The starting design is a 90-residue minibinder with three helices, the second of which lies across strands and loops of its target, the UPF0311 protein DL1_10880 from Pseudomonadota. Nothing here rests on measurement: every structure and every effect on binding is predicted.

Target sequence: MTLYTSMPKIPLVLPTFEFTYDARVDLDPVRDLGPTPRGQRMIVPIRGGIFEGPQLRGRVLAGGADRQLYLSDGTVELDALYEMETEDGVVITVHNRVCLSPTGPDEVYAYSNVKFTVAQGRYDWLNTRQFIGTVERLHFEDPMDPKQVLIRVFMVT

Starting binder: SRAARIIRRFQAAKNELKRELAKVDGRYPGKLQYYLMQINLALVDLKRRIRTQPLTPADRRALERFLEASKRRAERAKREVARRVAAARQ

The predicted pose of the binder on its target:
Amino acid sequence: MTLYTSMPKIPLVLPTFEFTYDARVDLDPVRDLGPTPRGQRMIVPIRGGIFEGPQLRGRVLAGGADRQLYLSDGTVELDALYEMETEDGVVITVHNRVCLSPTGPDEVYAYSNVKFTVAQGRYDWLNTRQFIGTVERLHFEDPMDPKQVLIRVFMVT
Amino acid sequence: SRAARIIRRFQAAKNELKRELAKVDGRYPGKLQYYLMQINLALVDLKRRIRTQPLTPADRRALERFLEASKRRAERAKREVARRVAAARQ
Repeated sequence: MTLYTSMPKIPLVLPTFEFTYDARVDLDPVRDLGPTPRGQRMIVPIRGGIFEGPQLRGRVLAGGADRQLYLSDGTVELDALYEMETEDGVVITVHNRVCLSPTGPDEVYAYSNVKFTVAQGRYDWLNTRQFIGTVERLHFEDPMDPKQVLIRVFMVT
Repeated sequence: SRAARIIRRFQAAKNELKRELAKVDGRYPGKLQYYLMQINLALVDLKRRIRTQPLTPADRRALERFLEASKRRAERAKREVARRVAAARQ
């Protein structure tokens, strides 16, 4: 019995992920930027850190920040823009946009889109790929004001 | 277990904040959305941690301090919300 289309189905080929690096990002205290028509704003300055993966490693540079917007429906937009420097001196600009969304009792969707900008050379493959990130807080010392977060980055392949 | 009691206390704090959020126009929620998300993330991290290892005494003390601080911050935020509601009706 066939009650559905006779058109052949196109084979499903799922994308895969390849681990790119871990980053332990050191943070300065959160600052309250107040309410806006788009939501409550916060900013977390980035103080430094380290990153390490199979193809690149180095340090997170100070001077960037995670700019946060807390929306009325409970979603949160994290927008981090900062630089990293590899062991061999190449500076990579990182734009990490995180979606935090409550998805059930005590559950939060927490994934990001990560974009890189880097000069032509050894690491320029970062410019032409799509990356997904995750975020985890490493310490319970002050959950309202974490001193360090773990960022993991995966390349879509 | 001690972890289960801590989780229940965080859940109670979360539910109190949700009740306060229900009293306001969501356009300008102030810090209550921020506090609510921090409690949610703490619960996520706590539940992940206890799947593989028990909480240390230091972890428990930090979580107790966080819960107490959250209560104080929620009281301040309640007053801010009340001011905004009153101002919006002017």

In the middle of helix 2, the binder's Tyr34, Met37 and Leu41 cover a largely hydrophobic patch that includes the target's Met42, Tyr70, Val76, Leu100 and Val108. Salt bridges flank it, joining binder Lys31, Lys47 and Arg48 to target Asp32, Asp106 and Glu136, respectively. Helix 1 also reaches the target's Asp106, while helix 3 leans on the target loop running from Phe140 to Met144. Each candidate is built on, and compared with, the best design so far, called the template.

## Asp59 to Glu, Ser70 to Ala

Mutating Asp59 to Glu and Ser70 to Ala, both in helix 3, is likely a wash. The longer Glu59 stays against target Phe140 and reaches Glu141, but that brings like charges together, which may offset the added contact. Ala70 gives up only a faint touch on target Met144. The starting design remains the template.

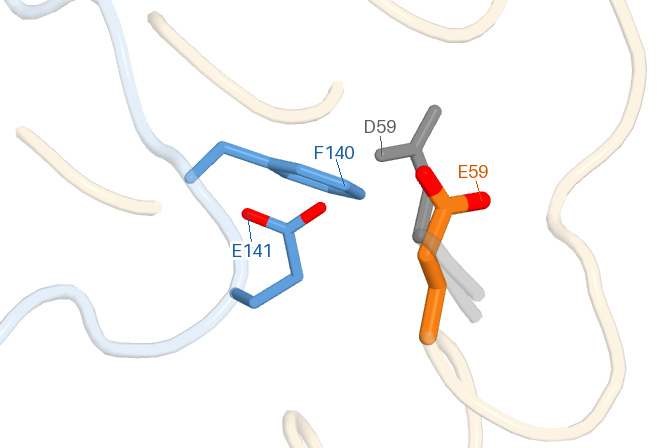
Asp59 to Glu, with the old side chain in gray, the new one in orange, and target Phe140 and Glu141 in blue. Throughout, dashed lines are the polar contacts of just the one model drawn; the description keeps to bonds found in a majority of the models.

## Met37 to Tyr

The binder bearing Met37 to Tyr is predicted to engage the target about as tightly as the template does. The ring holds on to target Tyr70, Val76 and Leu100 but lets go of Pro102 and Val108. New hydrogen bonds from binder Lys14 and Gln33 to the target backbone may compensate. Methionine stays.

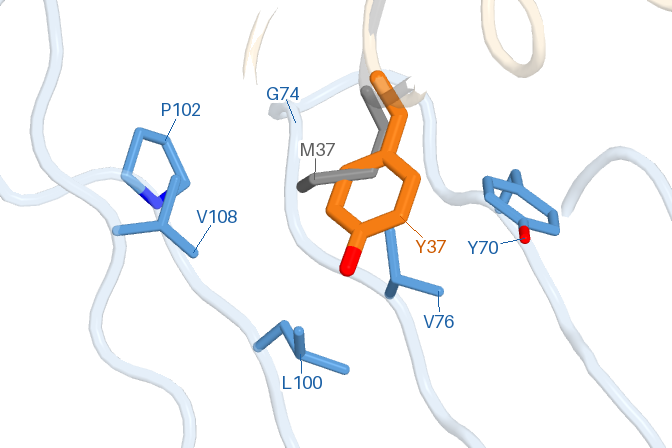
Met37 to Tyr among target Tyr70, Val76, Leu100, Pro102 and Val108.

## Met37 to His

According to the prediction, the Met37 to His variant binds worse than the template. Histidine loses the same target contacts as tyrosine, and Val76 as well. It is probably too small and polar for a patch that accepts either methionine or a larger ring.

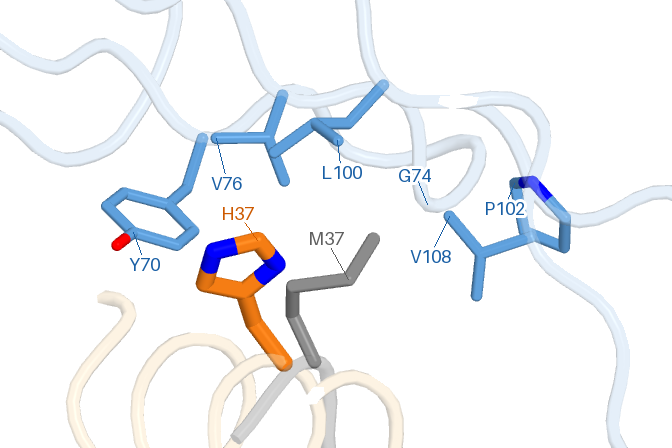
Met37 to His among target Tyr70, Val76, Leu100, Pro102 and Val108.

## Tyr34 to Thr

Tyr34 to Thr is likely a setback. Threonine still meets target Met42 and Tyr70, but the hydrogen bond to the backbone of Met144 disappears. A short, branched side chain also buries much less surface than a ring, which may be the real cost.

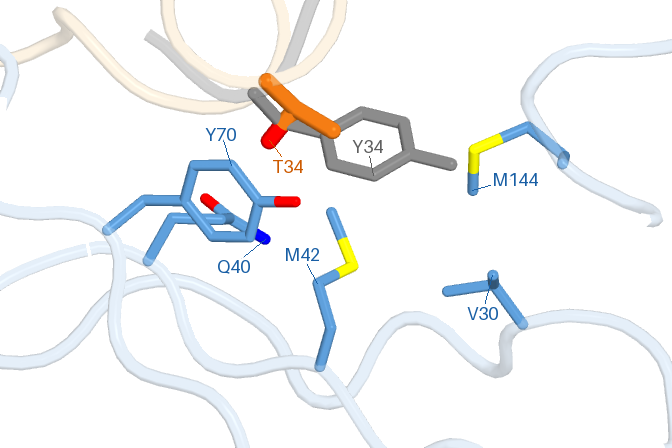
Tyr34 to Thr beside target Met42, Tyr70 and Met144.

## Leu41 to Gln

With Leu41 to Gln, the binder is expected to hold the target less tightly than the template does. Leucine rests against target Val108 and Arg137, whereas glutamine only grazes them and Leu100. A polar amide seems a poor substitute in these greasy surroundings.

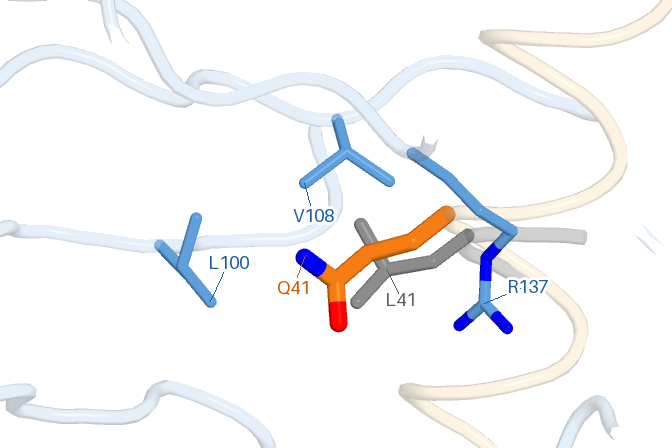
Leu41 to Gln near target Leu100, Val108 and Arg137.

## Leu41 to Phe, Phe66 to Trp

The variant combining Leu41 to Phe and Phe66 to Trp is predicted to bind worse than the template. Phe41 keeps target Val108 and trades Arg137 for Leu100. On helix 3, Trp66 keeps target Pro143 but leaves Met144 for Arg137 and Glu141. The added bulk may fit poorly, though either mutation could be responsible.

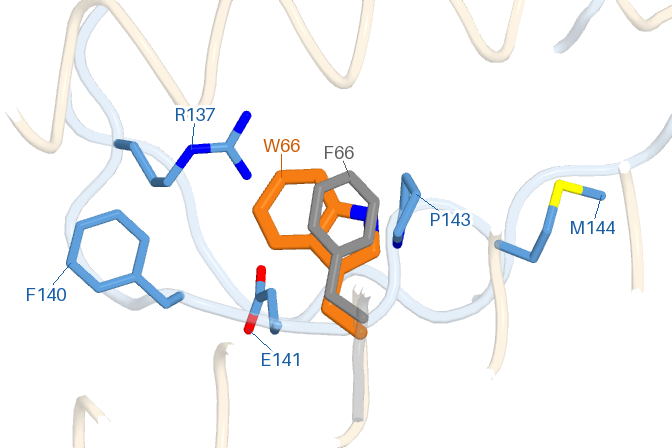
Phe66 to Trp beside target Arg137, Glu141, Pro143 and Met144.

## Ala42 to Ile

Ala42 to Ile, in helix 2, is likely an improvement. Alanine hardly reaches target Phe140 and Pro143, while isoleucine settles against Arg137 and Phe140, plausibly filling spare room with hydrophobic surface. The binder's Tyr34 also gains contact with target Val30 and Pro143. This candidate becomes the template.

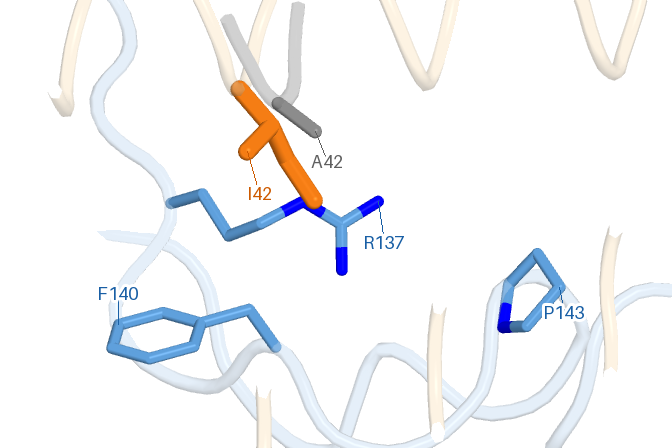
Ala42 to Ile next to target Arg137, Phe140 and Pro143.

## Tyr34 to Asn, Ala62 to Arg

The binder bearing Tyr34 to Asn and Ala62 to Arg is predicted to engage the target far less tightly than the template does. In the template, Tyr34 spans target Val30, Met42, Tyr70, Pro143 and Met144, and Ala62 in helix 3 meets target Phe140 and Glu141. The mutant cannot be placed reliably, so there are no new contacts to interpret. Losing the ring is a reasonable suspect, but the arginine may contribute.

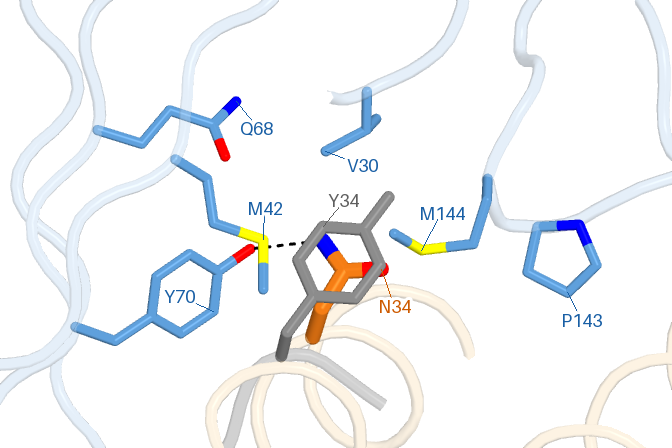
The site of Tyr34 to Asn, with target Val30, Met42, Tyr70, Pro143 and Met144.

## Lys31 to Thr, Ile42 to Met

According to the prediction, the variant with Lys31 to Thr and Ile42 to Met binds much like the template. Thr31 still touches target Asp32 and Met42, without the salt bridge. The new methionine keeps target Phe140 but not Arg137. Unless the mutations offset each other, neither lost interaction looks essential. The template is unchanged.

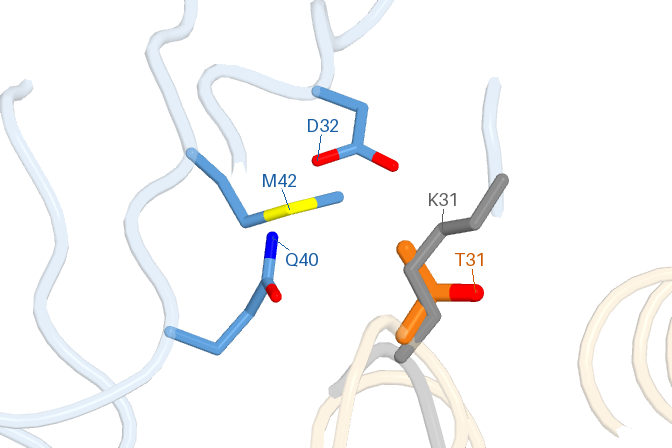
Lys31 to Thr near target Asp32, Gln40 and Met42.

## Lys31 to Tyr

Lys31 to Tyr is likely a step backward. Tyrosine stays against target Asp32 but loses both the salt bridge and the contact with Met42. Since the threonine candidate manages without the charge, the trouble may be the ring's bulk or the lost packing.

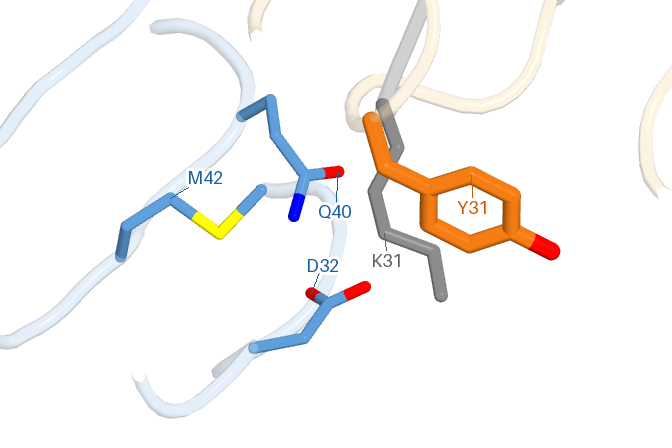
Lys31 to Tyr near target Asp32, Gln40 and Met42.

## Tyr34 to Trp, Leu41 to Val

With Tyr34 to Trp and Leu41 to Val, the binder's computed grip is weaker than the template's. Tryptophan covers the same target residues as tyrosine and hydrogen bonds to Tyr70 instead of the Pro143 backbone. The shorter Val41 scarcely reaches target Val108. That points toward the valine, although neither mutation is tested alone.

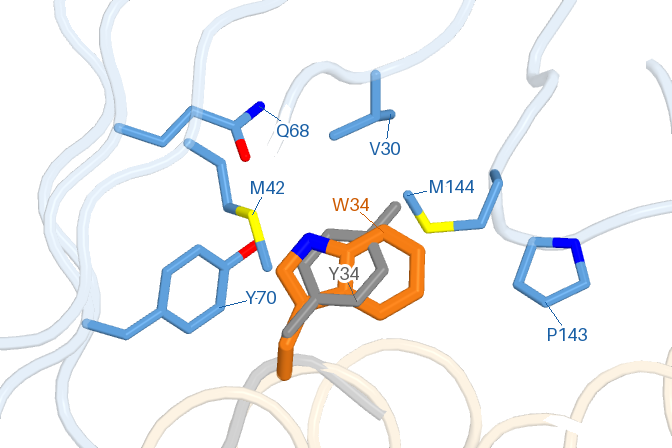
Tyr34 to Trp among target Val30, Met42, Tyr70, Pro143 and Met144.

## Tyr34 to Phe

The Tyr34 to Phe variant is predicted to bind about as well as the template. Removing the hydroxyl removes the hydrogen bond to the backbone of target Pro143, yet the ring keeps all its packing partners. This suggests that the ring does most of the work. Tyrosine is retained.

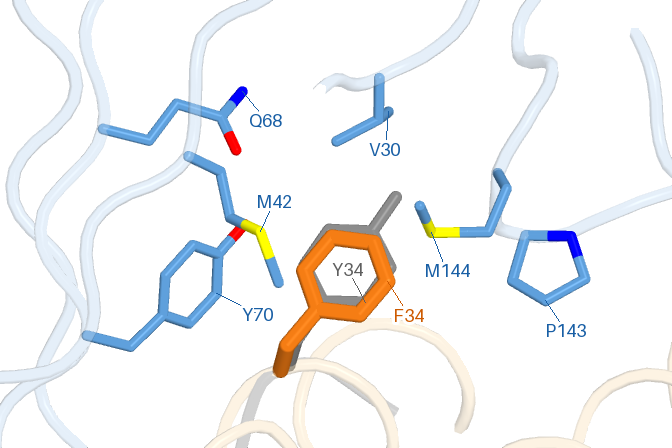
Tyr34 to Phe among target Val30, Met42, Tyr70, Pro143 and Met144.

## Tyr34 to Lys

Tyr34 to Lys is likely a major setback. Lysine reaches target Tyr70 and Met144, even hydrogen bonding to the latter's backbone, but abandons Val30, Met42 and Pro143. Binder Met37 also loses target Tyr70. A flexible, charged chain apparently cannot replace a flat ring in this hydrophobic site.

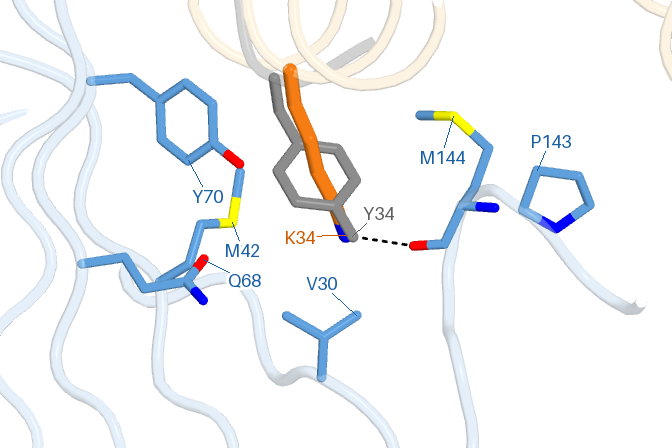
Tyr34 to Lys among target Val30, Met42, Tyr70, Pro143 and Met144.

## Gly30 to Ser, Arg73 to Leu

The binder bearing Gly30 to Ser and Arg73 to Leu is predicted to engage the target far more tightly than the template does. The direct contacts do not explain why. Ser30, early in helix 2, only brushes target Gln40, as glycine does. In helix 3, Leu73 gives up a salt bridge to target Asp142 and merely skims Pro143 and Met144.

Subtle reseating may help, since binder Pro29 now meets target Gly39 and Gln40. Neither mutation can take the credit alone, and both enter the template.

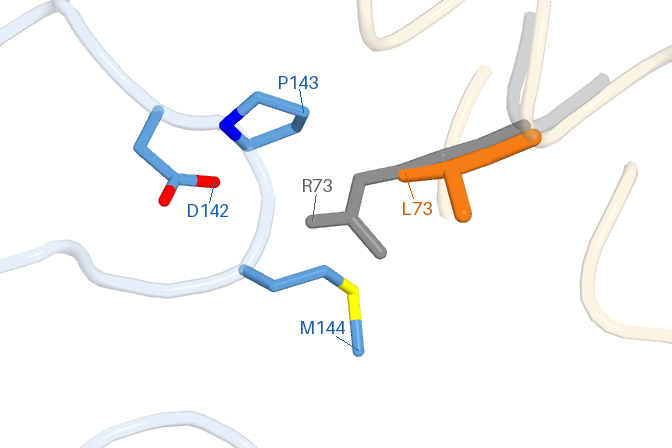
Arg73 to Leu beside target Asp142, Pro143 and Met144.

## Leu21 to Ala

According to the prediction, the Leu21 to Ala variant binds far worse than the template. Neither side chain at this helix 1 position makes lasting contact with the target. Leucine may instead brace the binder's fold: without it, binder Pro29 loses target Pro35 and Gly39, and binder Lys31 no longer rests against target Asp32.

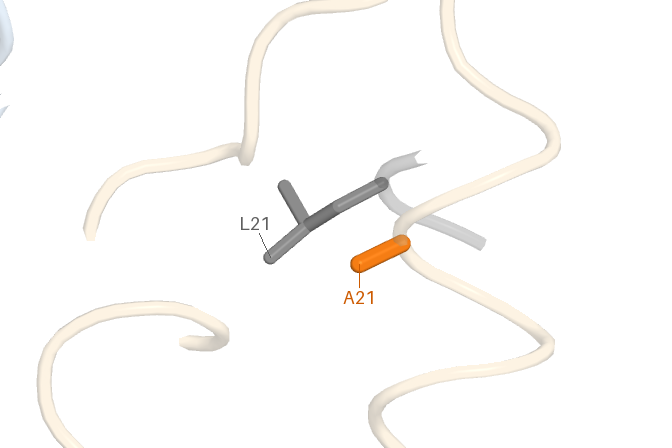
Leu21 to Ala, with no target residue close enough to draw.

## Tyr28 to Arg

Tyr28 to Arg, in the loop before helix 2, is likely an improvement. Tyrosine has no stable partner on the target, whereas arginine lies against Pro35 and hydrogen bonds to Gln40, a good use of its long chain and polar tip. The whole binder also shifts, bringing helix 1 onto target Pro143 and Met144, so the gain may not be purely local. Arg28 joins the template.

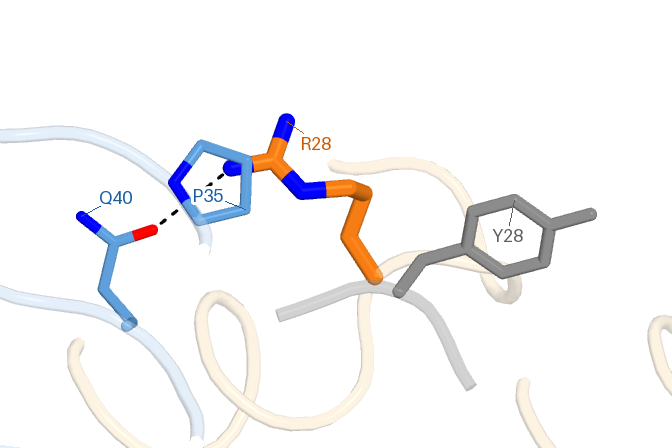
Tyr28 to Arg beside target Pro35 and Gln40.

## Leu43 to Ala

With Leu43 to Ala in helix 2, the binder is expected to hold the target far less tightly than the template does. Both side chains touch target Asp106, so that contact explains little. Farther away, binder Phe10 loses target Pro143, and binder Ala13 and Leu17 lose target Met144. Leucine may help keep helix 1 in position.

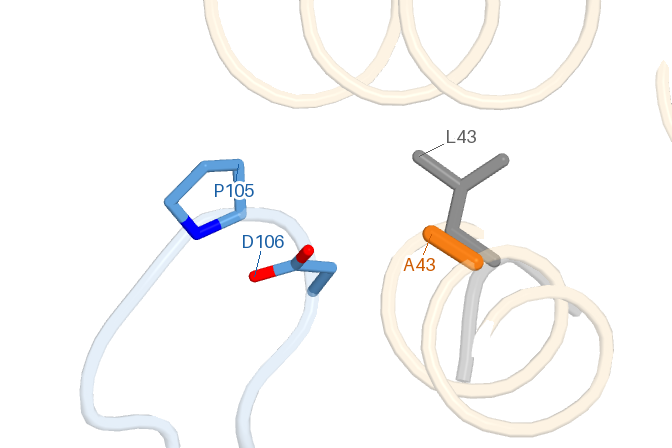
Leu43 to Ala near target Pro105 and Asp106.

## Arg49 to Ile

The Arg49 to Ile variant is predicted to bind about the same as the template. Late in helix 2, arginine hydrogen bonds to the backbone of target Phe140, while isoleucine nestles against that residue instead. The exchange appears roughly even, and arginine stays.

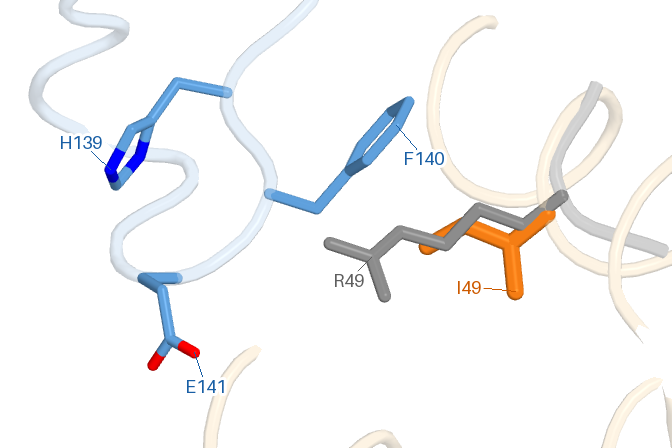
Arg49 to Ile beside target His139, Phe140 and Glu141.

## What this target wants

The best design carries Tyr28 to Arg, Gly30 to Ser, Ala42 to Ile and Arg73 to Leu. It is predicted to bind far better than the starting design, with a confidently modelled interface.

Final binder: SRAARIIRRFQAAKNELKRELAKVDGRRPSKLQYYLMQINLILVDLKRRIRTQPLTPADRRALERFLEASKRLAERAKREVARRVAAARQ

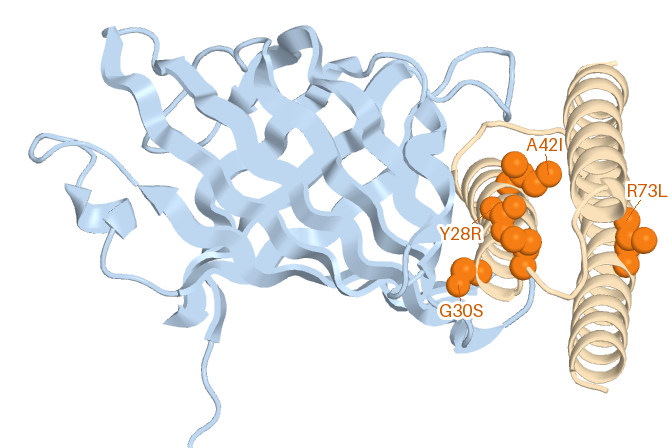
The final complex, with the target in pale blue, the binder in pale orange and the side chains that differ from the start as orange spheres.

The predictions favor a hydrophobic center on binder helix 2: a tyrosine or phenylalanine at 34 against target Met42 and Tyr70, methionine or tyrosine at 37 over target Val76 and Leu100, and leucine at 41 on target Val108. Binder position 42 prefers a larger hydrophobic side chain to alanine, and its isoleucine ends up against target Pro143.

Around that center, they favor arginine at binder position 28, reaching target Pro35 and Gln40, and the binder's Ser30 and Leu73 as a pair. In the final pose, that serine hydrogen bonds to the backbone of target Tyr70 and Ser72. Basic binder residues still face target Asp32, Asp106 and Glu136, though not every salt bridge appears necessary.

On the binder, the predictions argue against small polar or charged residues at 34, histidine at 37, glutamine at 41 and tyrosine at 31. They also warn against trimming Leu21 or Leu43 to alanine, since both seem to support the interface from behind.